The target was an SDR family NAD(P)-dependent oxidoreductase from sordariomyceta.

Target sequence: MNSKTTNGFALITGAASGIGKNATLSIAESGAAGILFADINEKGAEESAIESKKYASNPAYRAIFTRVDITENSVQATAIQEFGRIDYNVNSAGVRISNPENR

Starting minibinder sequence: GYDPVLPFADSSGNRGINLSFEFEDDEDDDDLVDLVVYVTDPSTGRKQIVVRVPVPRKEAEEKPEELARKYTKVALEEIEKLKQ

Predicted complex (target, then binder):
């Protein structure tokens, strides 16, 4: 039987829009059991979590959301508390086109 | 350090894989940029590129989310190969 490529749990920061949101839609489609959507824009994280349910392939899929404060420790602790594990941590905050020589 | 915020560990100490995205601009090619998806080993900080693909600059600038949607699936498949 084909196993899904990500049937575990993911944490995403930068989840309200753009790259983070769309990466998580793909993770949900790939069979994730749950995703915690984290962003400083909590309403945006909530909207992304709701939208992901339309794409999730795992019937037991759980989407939860939270606001990122100054530190990300509480977000990661929340994911462990709610899911018991994190299999992927997606970080897309601040992604932009950059010249490697200037990094 | 000790007492790191073991934020990726589950109740059995299992850590998640960090997945990151970058668009790298090559000054020699104004029409393309590289989409780079890499994983970082949380215990060593070592990075391993799992996807590097040239994409149109305008797409990266205007619709990077569509590229993320497409290439996250590719990245997940590559990560599973690395676990073998």
């Amino acid at each position: 039987m084909n196993s899904k490529t990500t049937n575990g749990f993911a944490l995403i920061t930068g989840a309200a829009s753009g790259i983070g949101k769309n990466a998580t839609l793909s993770i949900a489609e790939s069979g994730a059991a749950g995703i915690l959507f984290a962003d400083i824009n909590e309403k945006g994280a909530e909207e992304s979590a709701i939208e992901s349910k339309k794409y999730a392939s795992n019937p037991a899929y759980r989407a939860i959301f939270t606001r990122v404060d100054i530190t990300e420790n509480s977000v990661q602790a929340t994911a462990i508390q709610e899911f018991g594990r994190i299999d992927y941590n997606v970080n897309s905050a601040g992604v932009r086109i950059s010249n490697p020589e200037n990094r | 350090g000790y007492d790191p915020v073991l934020p990726f560990a589950d109740s059995s100490g299992n850590r998640g894989i960090n997945l990151s995205f970058e668009f790298e601009d090559d000054e020699d090619d104004d029409d393309l940029v590289d989409l780079v998806v890499y994983v970082t080993d949380p215990s060593t900080g070592r990075k391993q590129i799992v996807v590097r693909v040239p994409v149109p600059r305008k797409e990266a600038e205007e619709k990077p989310e569509e590229l993320a949607r497409k290439y996250t699936k590719v990245a997940l498949e590559e990560i599973e190969k690395l676990k073998q």

All structures and effects reported here came from computational prediction of the interface, not from measurement.

Under Phe21Met, Glu24Phe and Arg69Val, the predicted affinity of the binder fell sharply. In the starting design, which served as the template, Phe21 lay against target Ile19 and Ala23, and Glu24 formed a salt bridge with target Arg103. Arg69, on the binder's second helix, rested on target Asn22, Leu25, Ser26 and Tyr55, hydrogen bonded to Ser26 and paired with Glu29. The edits removed an aromatic ring and both charges, but the mutant could not be placed reliably on the target, and no single cause could be assigned.

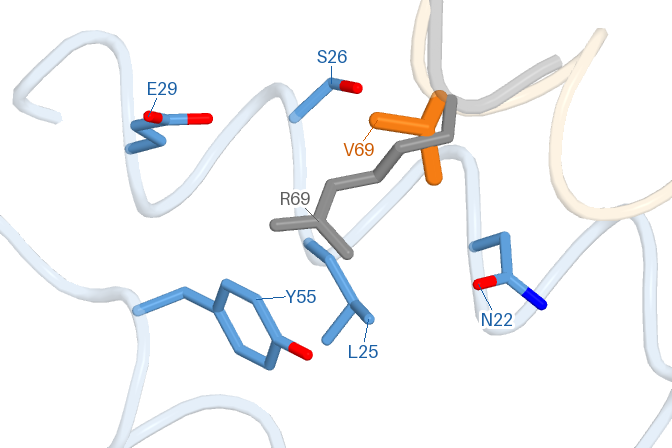
Arg69Val near target Asn22, Leu25, Ser26, Glu29 and Tyr55, with the old side chain gray, the new one orange and target residues blue. Here and below, any dashes link polar atoms that lie close in one sampled model; a bond that most other predictions lack is treated as absent in the text.

When introduced into the template, Gly16Glu had no appreciable effect on predicted binding. The loop glycine had only grazed target Ile86, Asp87 and Tyr88, whereas glutamate packed against Ile86 and Asn89 and hydrogen bonded to the latter. The cost of taking a charged side chain partly out of water may have offset these contacts.

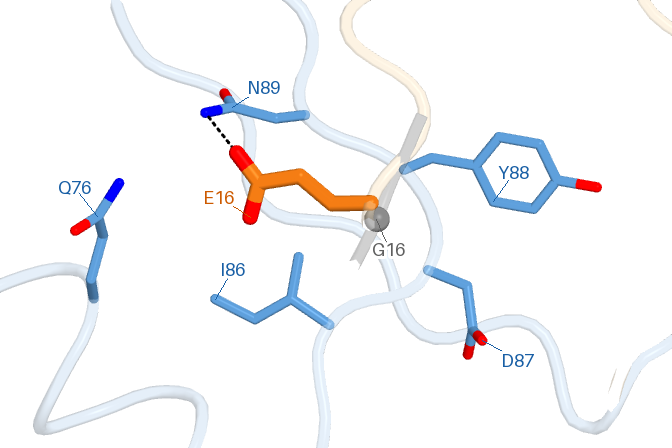
Gly16Glu with target Gln76, Ile86, Asp87, Tyr88 and Asn89.

Together, Val5Ala, Asp10Lys and Glu27Lys left predicted binding essentially where it was. In the binder's loops, Val5 had touched target Asn73, Asp10 had brushed Ile80, and Glu27 had sat near the like charge of Glu101. None of the replacements held a stable contact, and relieving the apparent repulsion brought no net benefit.

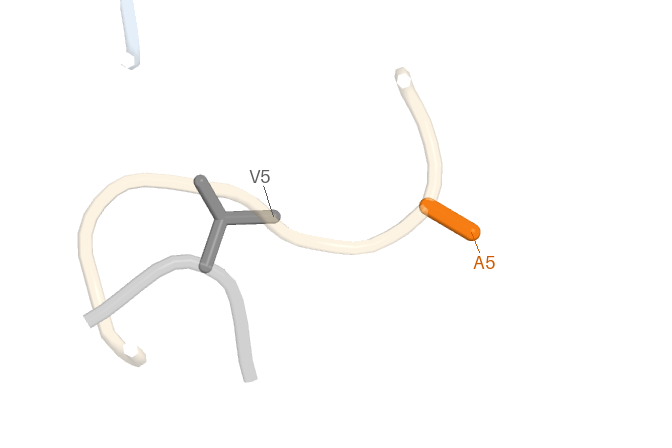
Val5Ala, with the old binder laid onto the new pose and no target residue near enough to draw.

Under Glu65Val, Arg69Glu and Thr72Met, predicted affinity dropped steeply. All three edits lay on the second helix, where Glu65 had met target Gly18 and Asn22, and Thr72 had met Ala23 and Ser26. No credible pose emerged. Placing a negative charge where arginine had paired with target Glu29 plausibly caused repulsion, although the bulkier methionine or the valine could also have contributed.

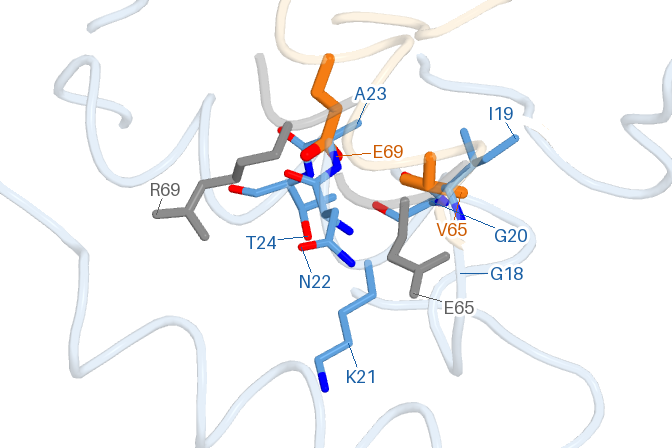
Arg69Glu and Glu65Val laid onto the earlier design's pose, beside target Gly18 through Thr24.

Introduced alone, Arg69Ala impaired predicted binding. Alanine kept contact with target Asn22 and a backbone hydrogen bond to Ser26, but lost Leu25, Tyr55, the side-chain bond to Ser26 and the salt bridge with Glu29. Binder Asn18 also lost its bond to target Asn89. Arginine appeared to suit this site because its long stem could lie along the target helix while its charged tip reached the glutamate.

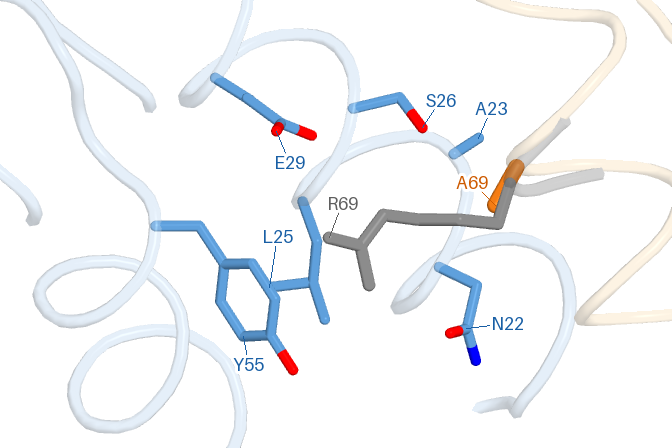
Arg69Ala with target Asn22, Leu25, Ser26, Glu29 and Tyr55.

In combination, Thr72Ser, Leu76Met and Glu80Ser pushed predicted binding downward. Ser72 retained target Ala23 but not Ser26, and Ser80 scarcely reached Thr5, on which the glutamate had rested. Met76 preserved the leucine's contacts with target Ile27 and Tyr88 and added Thr6, while binder Lys73 came away from target Ser26. The smaller serines may have loosened the fit of the helix more than methionine could compensate.

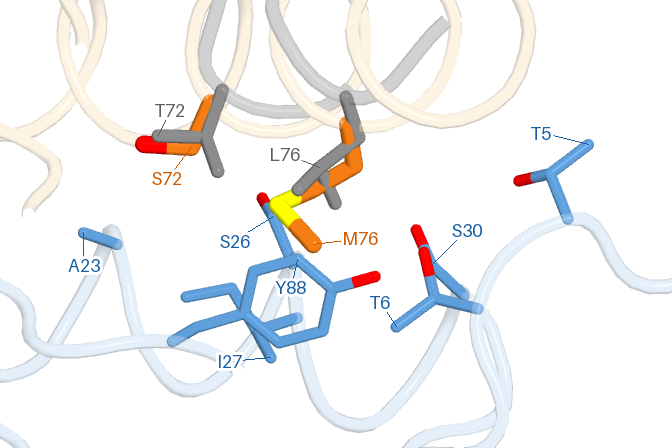
Leu76Met and Thr72Ser with target Thr5, Thr6, Ala23, Ser26, Ile27 and Tyr88.

Under Glu65Gly, the predicted affinity moved upward. The glutamate had pressed against target Gly18 and Asn22, whereas glycine only skimmed these residues and Ile19. Binder Ala60 gained contact with target Ile97, but Phe23 and Asp25 lost their backbone pairing with target Ser98, and Glu24 left Pro100. The contacts therefore did not readily explain the gain, although a large charged group without a partner may have been a burden so close to the target helix. This mutant became the template.

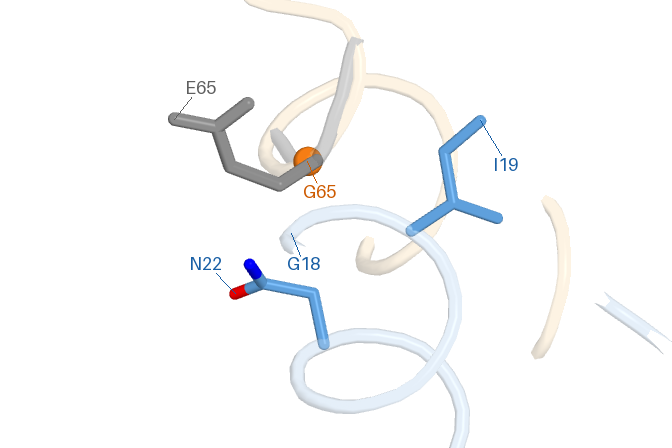
Glu65Gly with target Gly18, Ile19 and Asn22.

When introduced into this template, Phe8Tyr, Phe21Met and Lys83Tyr weakened predicted binding. Phe21, on the binder's first strand, had been set among target Ile19, Ala23 and Val95, and methionine made only glancing contacts in its place. Tyr8 lost the packing of Phe8 against target Ile86 and Asn89, and Tyr83 lost the lysine's faint touch on Tyr88. The pose shifted, with binder Phe23 and Ala60 both leaving target Ile97. Either phenylalanine could have helped to hold the original arrangement.

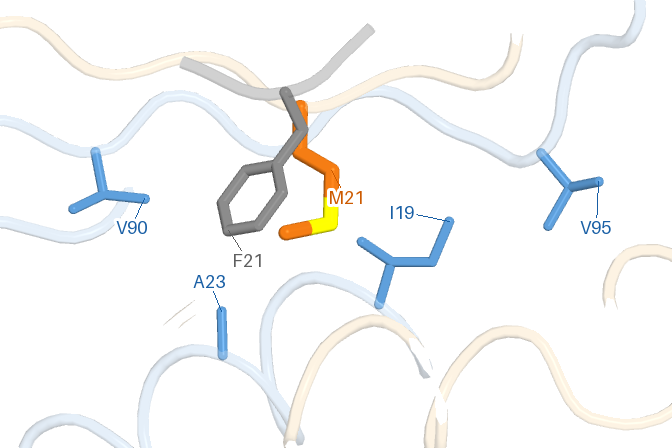
Phe21Met with target Ile19, Ala23, Val90 and Val95.

Lys47Glu moved predicted binding in neither direction. Neither residue at this position on the binder's third strand made lasting contact with the target, which probably explained why the charge reversal was tolerated.

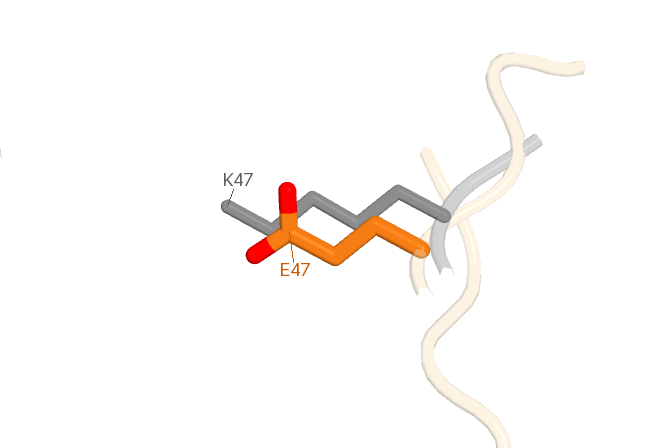
Lys47Glu, with no target residue near enough to draw.

Under Val5Ala, Arg57Met and Ala68Leu, predicted affinity declined. Met57 could not reproduce the arginine's hydrogen bond to the backbone of target Ser98. Leu68 lay on target Ile19, as alanine had, but binder Phe21 lost that same residue and Arg69 lost target Leu25, suggesting that leucine crowded a tight site. Val5Ala removed only marginal contacts and had appeared in a neutral mutant, so the other edits were the likelier causes.

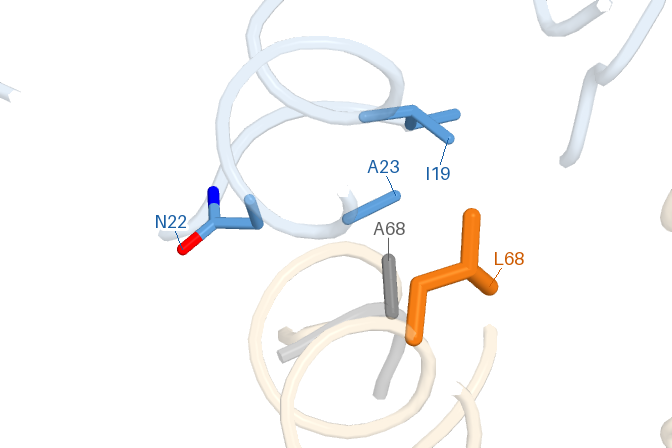
Ala68Leu with target Ile19, Asn22 and Ala23.

When introduced together, Pro7Asn, Leu19Ile and Ser20Asp improved predicted binding. Binder Ile19 kept the leucine's backbone hydrogen bonds with target Asn89 and Asn91 and its packing on Val90, and additionally reached Tyr88. Asp20 hydrogen bonded to target Asn91, which serine had hardly touched, while Asn7 made no persistent contact. A β-branched residue favors strand geometry and, with the new polar bond, may have firmed the pairing of the binder and target strands, although the contributions were not separated. All three edits were carried into the template.

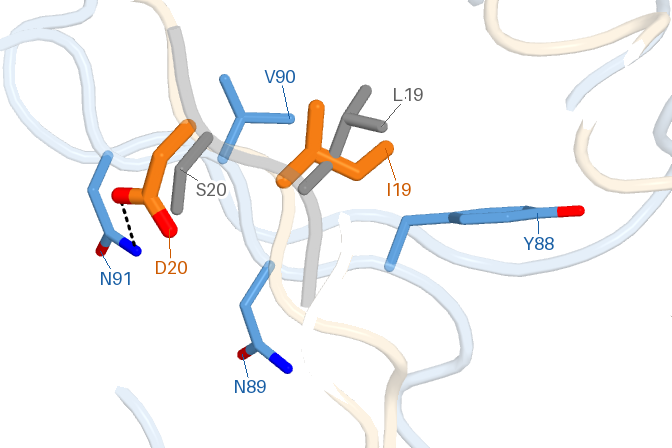
Leu19Ile and Ser20Asp with target Tyr88, Asn89, Val90 and Asn91.

The combination of Gly13Ser, Lys47Glu and Pro56Thr left predicted binding much as before. None of these positions engaged the target steadily, before or after editing. Binder Asp25 gained a hydrogen bond to target Ser98 and Ala60 touched Ile97, without evident benefit.

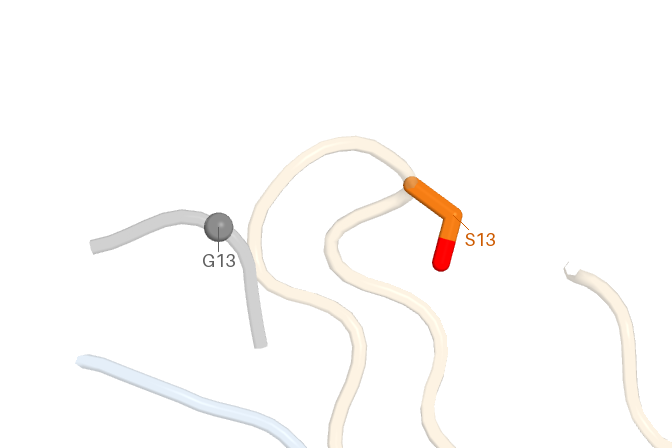
Gly13Ser, with the old binder laid onto the new pose and no target residue near enough to draw.

Under Gly16Glu, Asp25Glu and Leu76Ile, the predicted affinity did not move appreciably. Glu16 exchanged the glycine's backbone pairing with target Ile86 for packing there and hydrogen bonds to Gln76 and Asn89. Glu25 settled against target Ile97 and Asn99 and paired with the Ser98 backbone, and Ile76 added Thr5 and Thr6 to the leucine's contacts. Binder Lys73 lost target Ser26, however, and Lys83 lost its bond to Tyr88. A more extensive interface was thus not necessarily a more favorable one.

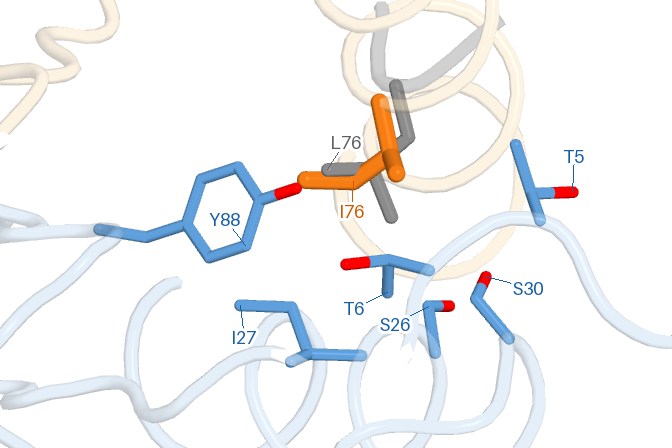
Leu76Ile with target Thr5, Thr6, Ser26, Ile27, Ser30 and Tyr88.

When introduced into the template, Asn7His, Phe21Val and Lys83Met severely impaired predicted binding. Phe21 had contacted target Ile19, Ala23 and Val90, a hydrophobic patch spanning helix and strand that valine seemed too short to fill. Met83 could not hydrogen bond to target Tyr88, and position 7 remained unengaged. The pose shifted, with binder Phe23 moving from target Ile97 to Ile19 and Arg69 leaving target Leu25. Every mutant lacking Phe21 had now fared worse, which implicated the ring, although it was never edited alone.

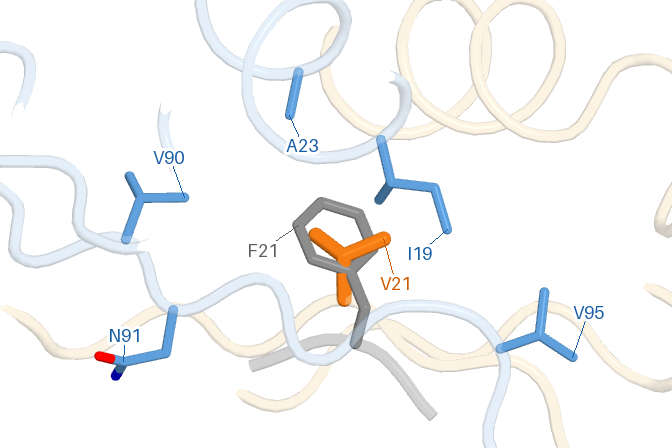
Phe21Val with target Ile19, Ala23, Val90, Asn91 and Val95.

Jointly, Ser11Pro, Ile17Val and Leu76Ile pushed predicted binding upward. Val17 preserved the backbone hydrogen bonds to target Asp87 and Asn89, and Pro11, like the serine, stayed clear of the target. Ile76 again added target Thr5 and Thr6 to Ile27 and Tyr88, with the same losses at binder Lys73 and Lys83. Because Leu76Ile had also appeared in a neutral mutant, its wider packing could not be credited alone; proline may have helped by stiffening the loop. This mutant became the template.

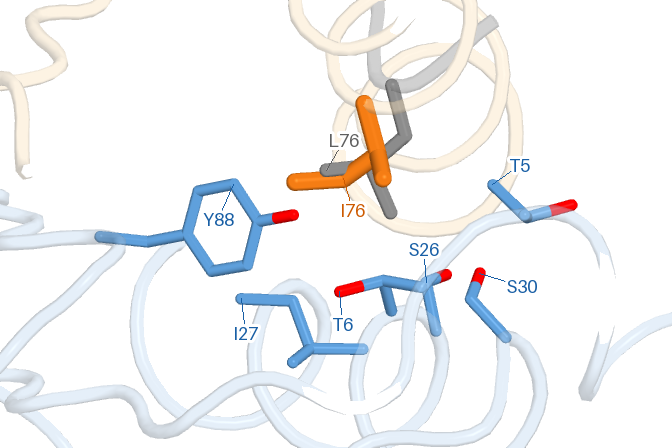
Leu76Ile with target Thr5, Thr6, Ser26, Ile27, Ser30 and Tyr88.

Under Leu6Lys, Arg15Asp and Leu35Phe, predicted affinity held steady. Positions 6 and 35 made no regular target contact, and position 15 only brushed target Ile86 with either charge. New hydrogen bonds from binder Asn14 and Gly16 to target Asn89 brought no detectable advantage.

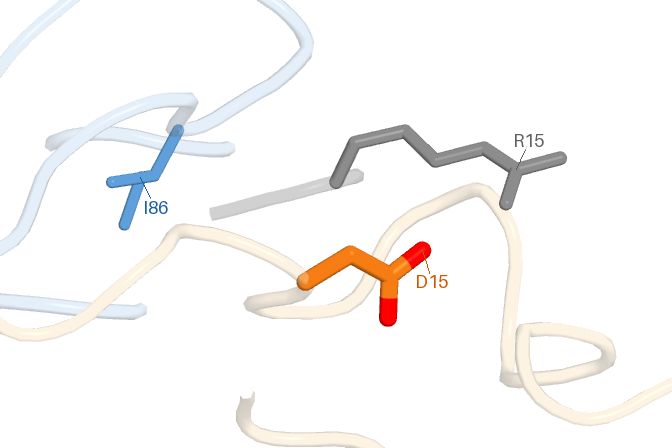
Arg15Asp beside target Ile86, with the old binder laid onto the new pose.

When introduced as a group, Glu24Asp, Arg69His and Glu77Lys reduced predicted binding. His69 covered target Asn22, Leu25, Ser26 and Tyr55, but formed a hydrogen bond to Glu29 in place of the salt bridge. Asp24 lost a slight contact with target Ser98, and Lys77 came to rest on Thr5. Since histidine is mostly uncharged at neutral pH, the result was consistent with Arg69Ala in suggesting that the positive charge mattered, although the other edits may have shared responsibility.

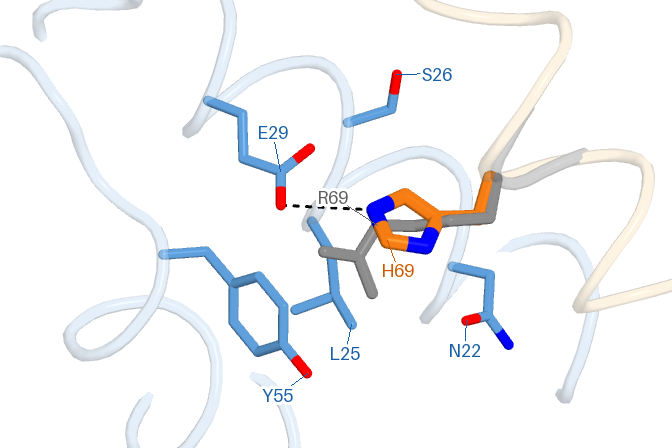
Arg69His with target Asn22, Leu25, Ser26, Glu29 and Tyr55.

Taken together, Asp25His, Lys70Ser and Ile79Asp drove predicted binding far downward. His25 gained backbone pairing with target Ser98, and position 70 remained out of contact. Asp79 still lay against target Tyr88, as isoleucine had, and now hydrogen bonded to it. These contacts did not account for the loss, but a carboxylate substituted for a hydrophobic side chain may have been costly to bury and may have destabilized the binder's helix.

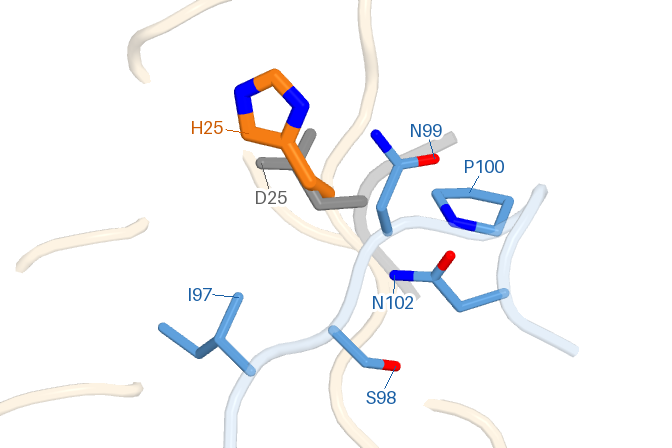
Asp25His with target Ile97, Ser98, Asn99, Pro100 and Asn102.

The best design overall carried Pro7Asn, Ser11Pro, Ile17Val, Leu19Ile, Ser20Asp, Glu65Gly and Leu76Ile. Its interface was modelled with confidence, and it was predicted to bind far better than the starting design.

Final sequence: GYDPVLNFADPSGNRGVNIDFEFEDDEDDDDLVDLVVYVTDPSTGRKQIVVRVPVPRKEAEEKPGELARKYTKVAIEEIEKLKQ

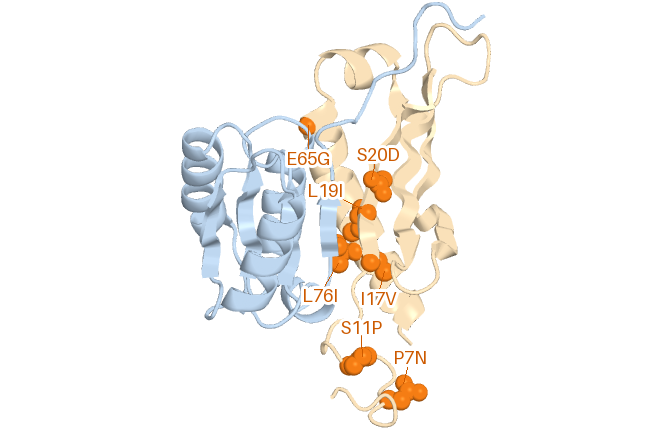
The final complex, with the target pale blue, the binder pale orange and side chains that differ from the start shown as orange spheres.

The predictions favored a binder that paired a strand with the target backbone at Asp87, Asn89 and Asn91, using β-branched residues at binder positions 17 and 19, with Asn18 bonding to target Asn89 and Asp20 alongside. They favored an aromatic ring at binder position 21, among target Ile19, Val90 and Val95, with Phe23 continuing the hydrophobic surface to target Ile97. On the binder's second helix, the preferred residues were glycine at 65, probably a small residue at 68, arginine at 69 opposite target Glu29, threonine at 72, and isoleucines at 76 and 79 against target Tyr88. Only the preferences at 65 and 69 rested on single edits.

The predictions argued against replacing binder Phe21 with a smaller or more flexible residue, removing or reversing the charge of Arg69, adding bulk at 68, and placing a charge at 79. Changes of charge away from the interface, and extra contacts from the peripheral loops, generally brought no predicted gain.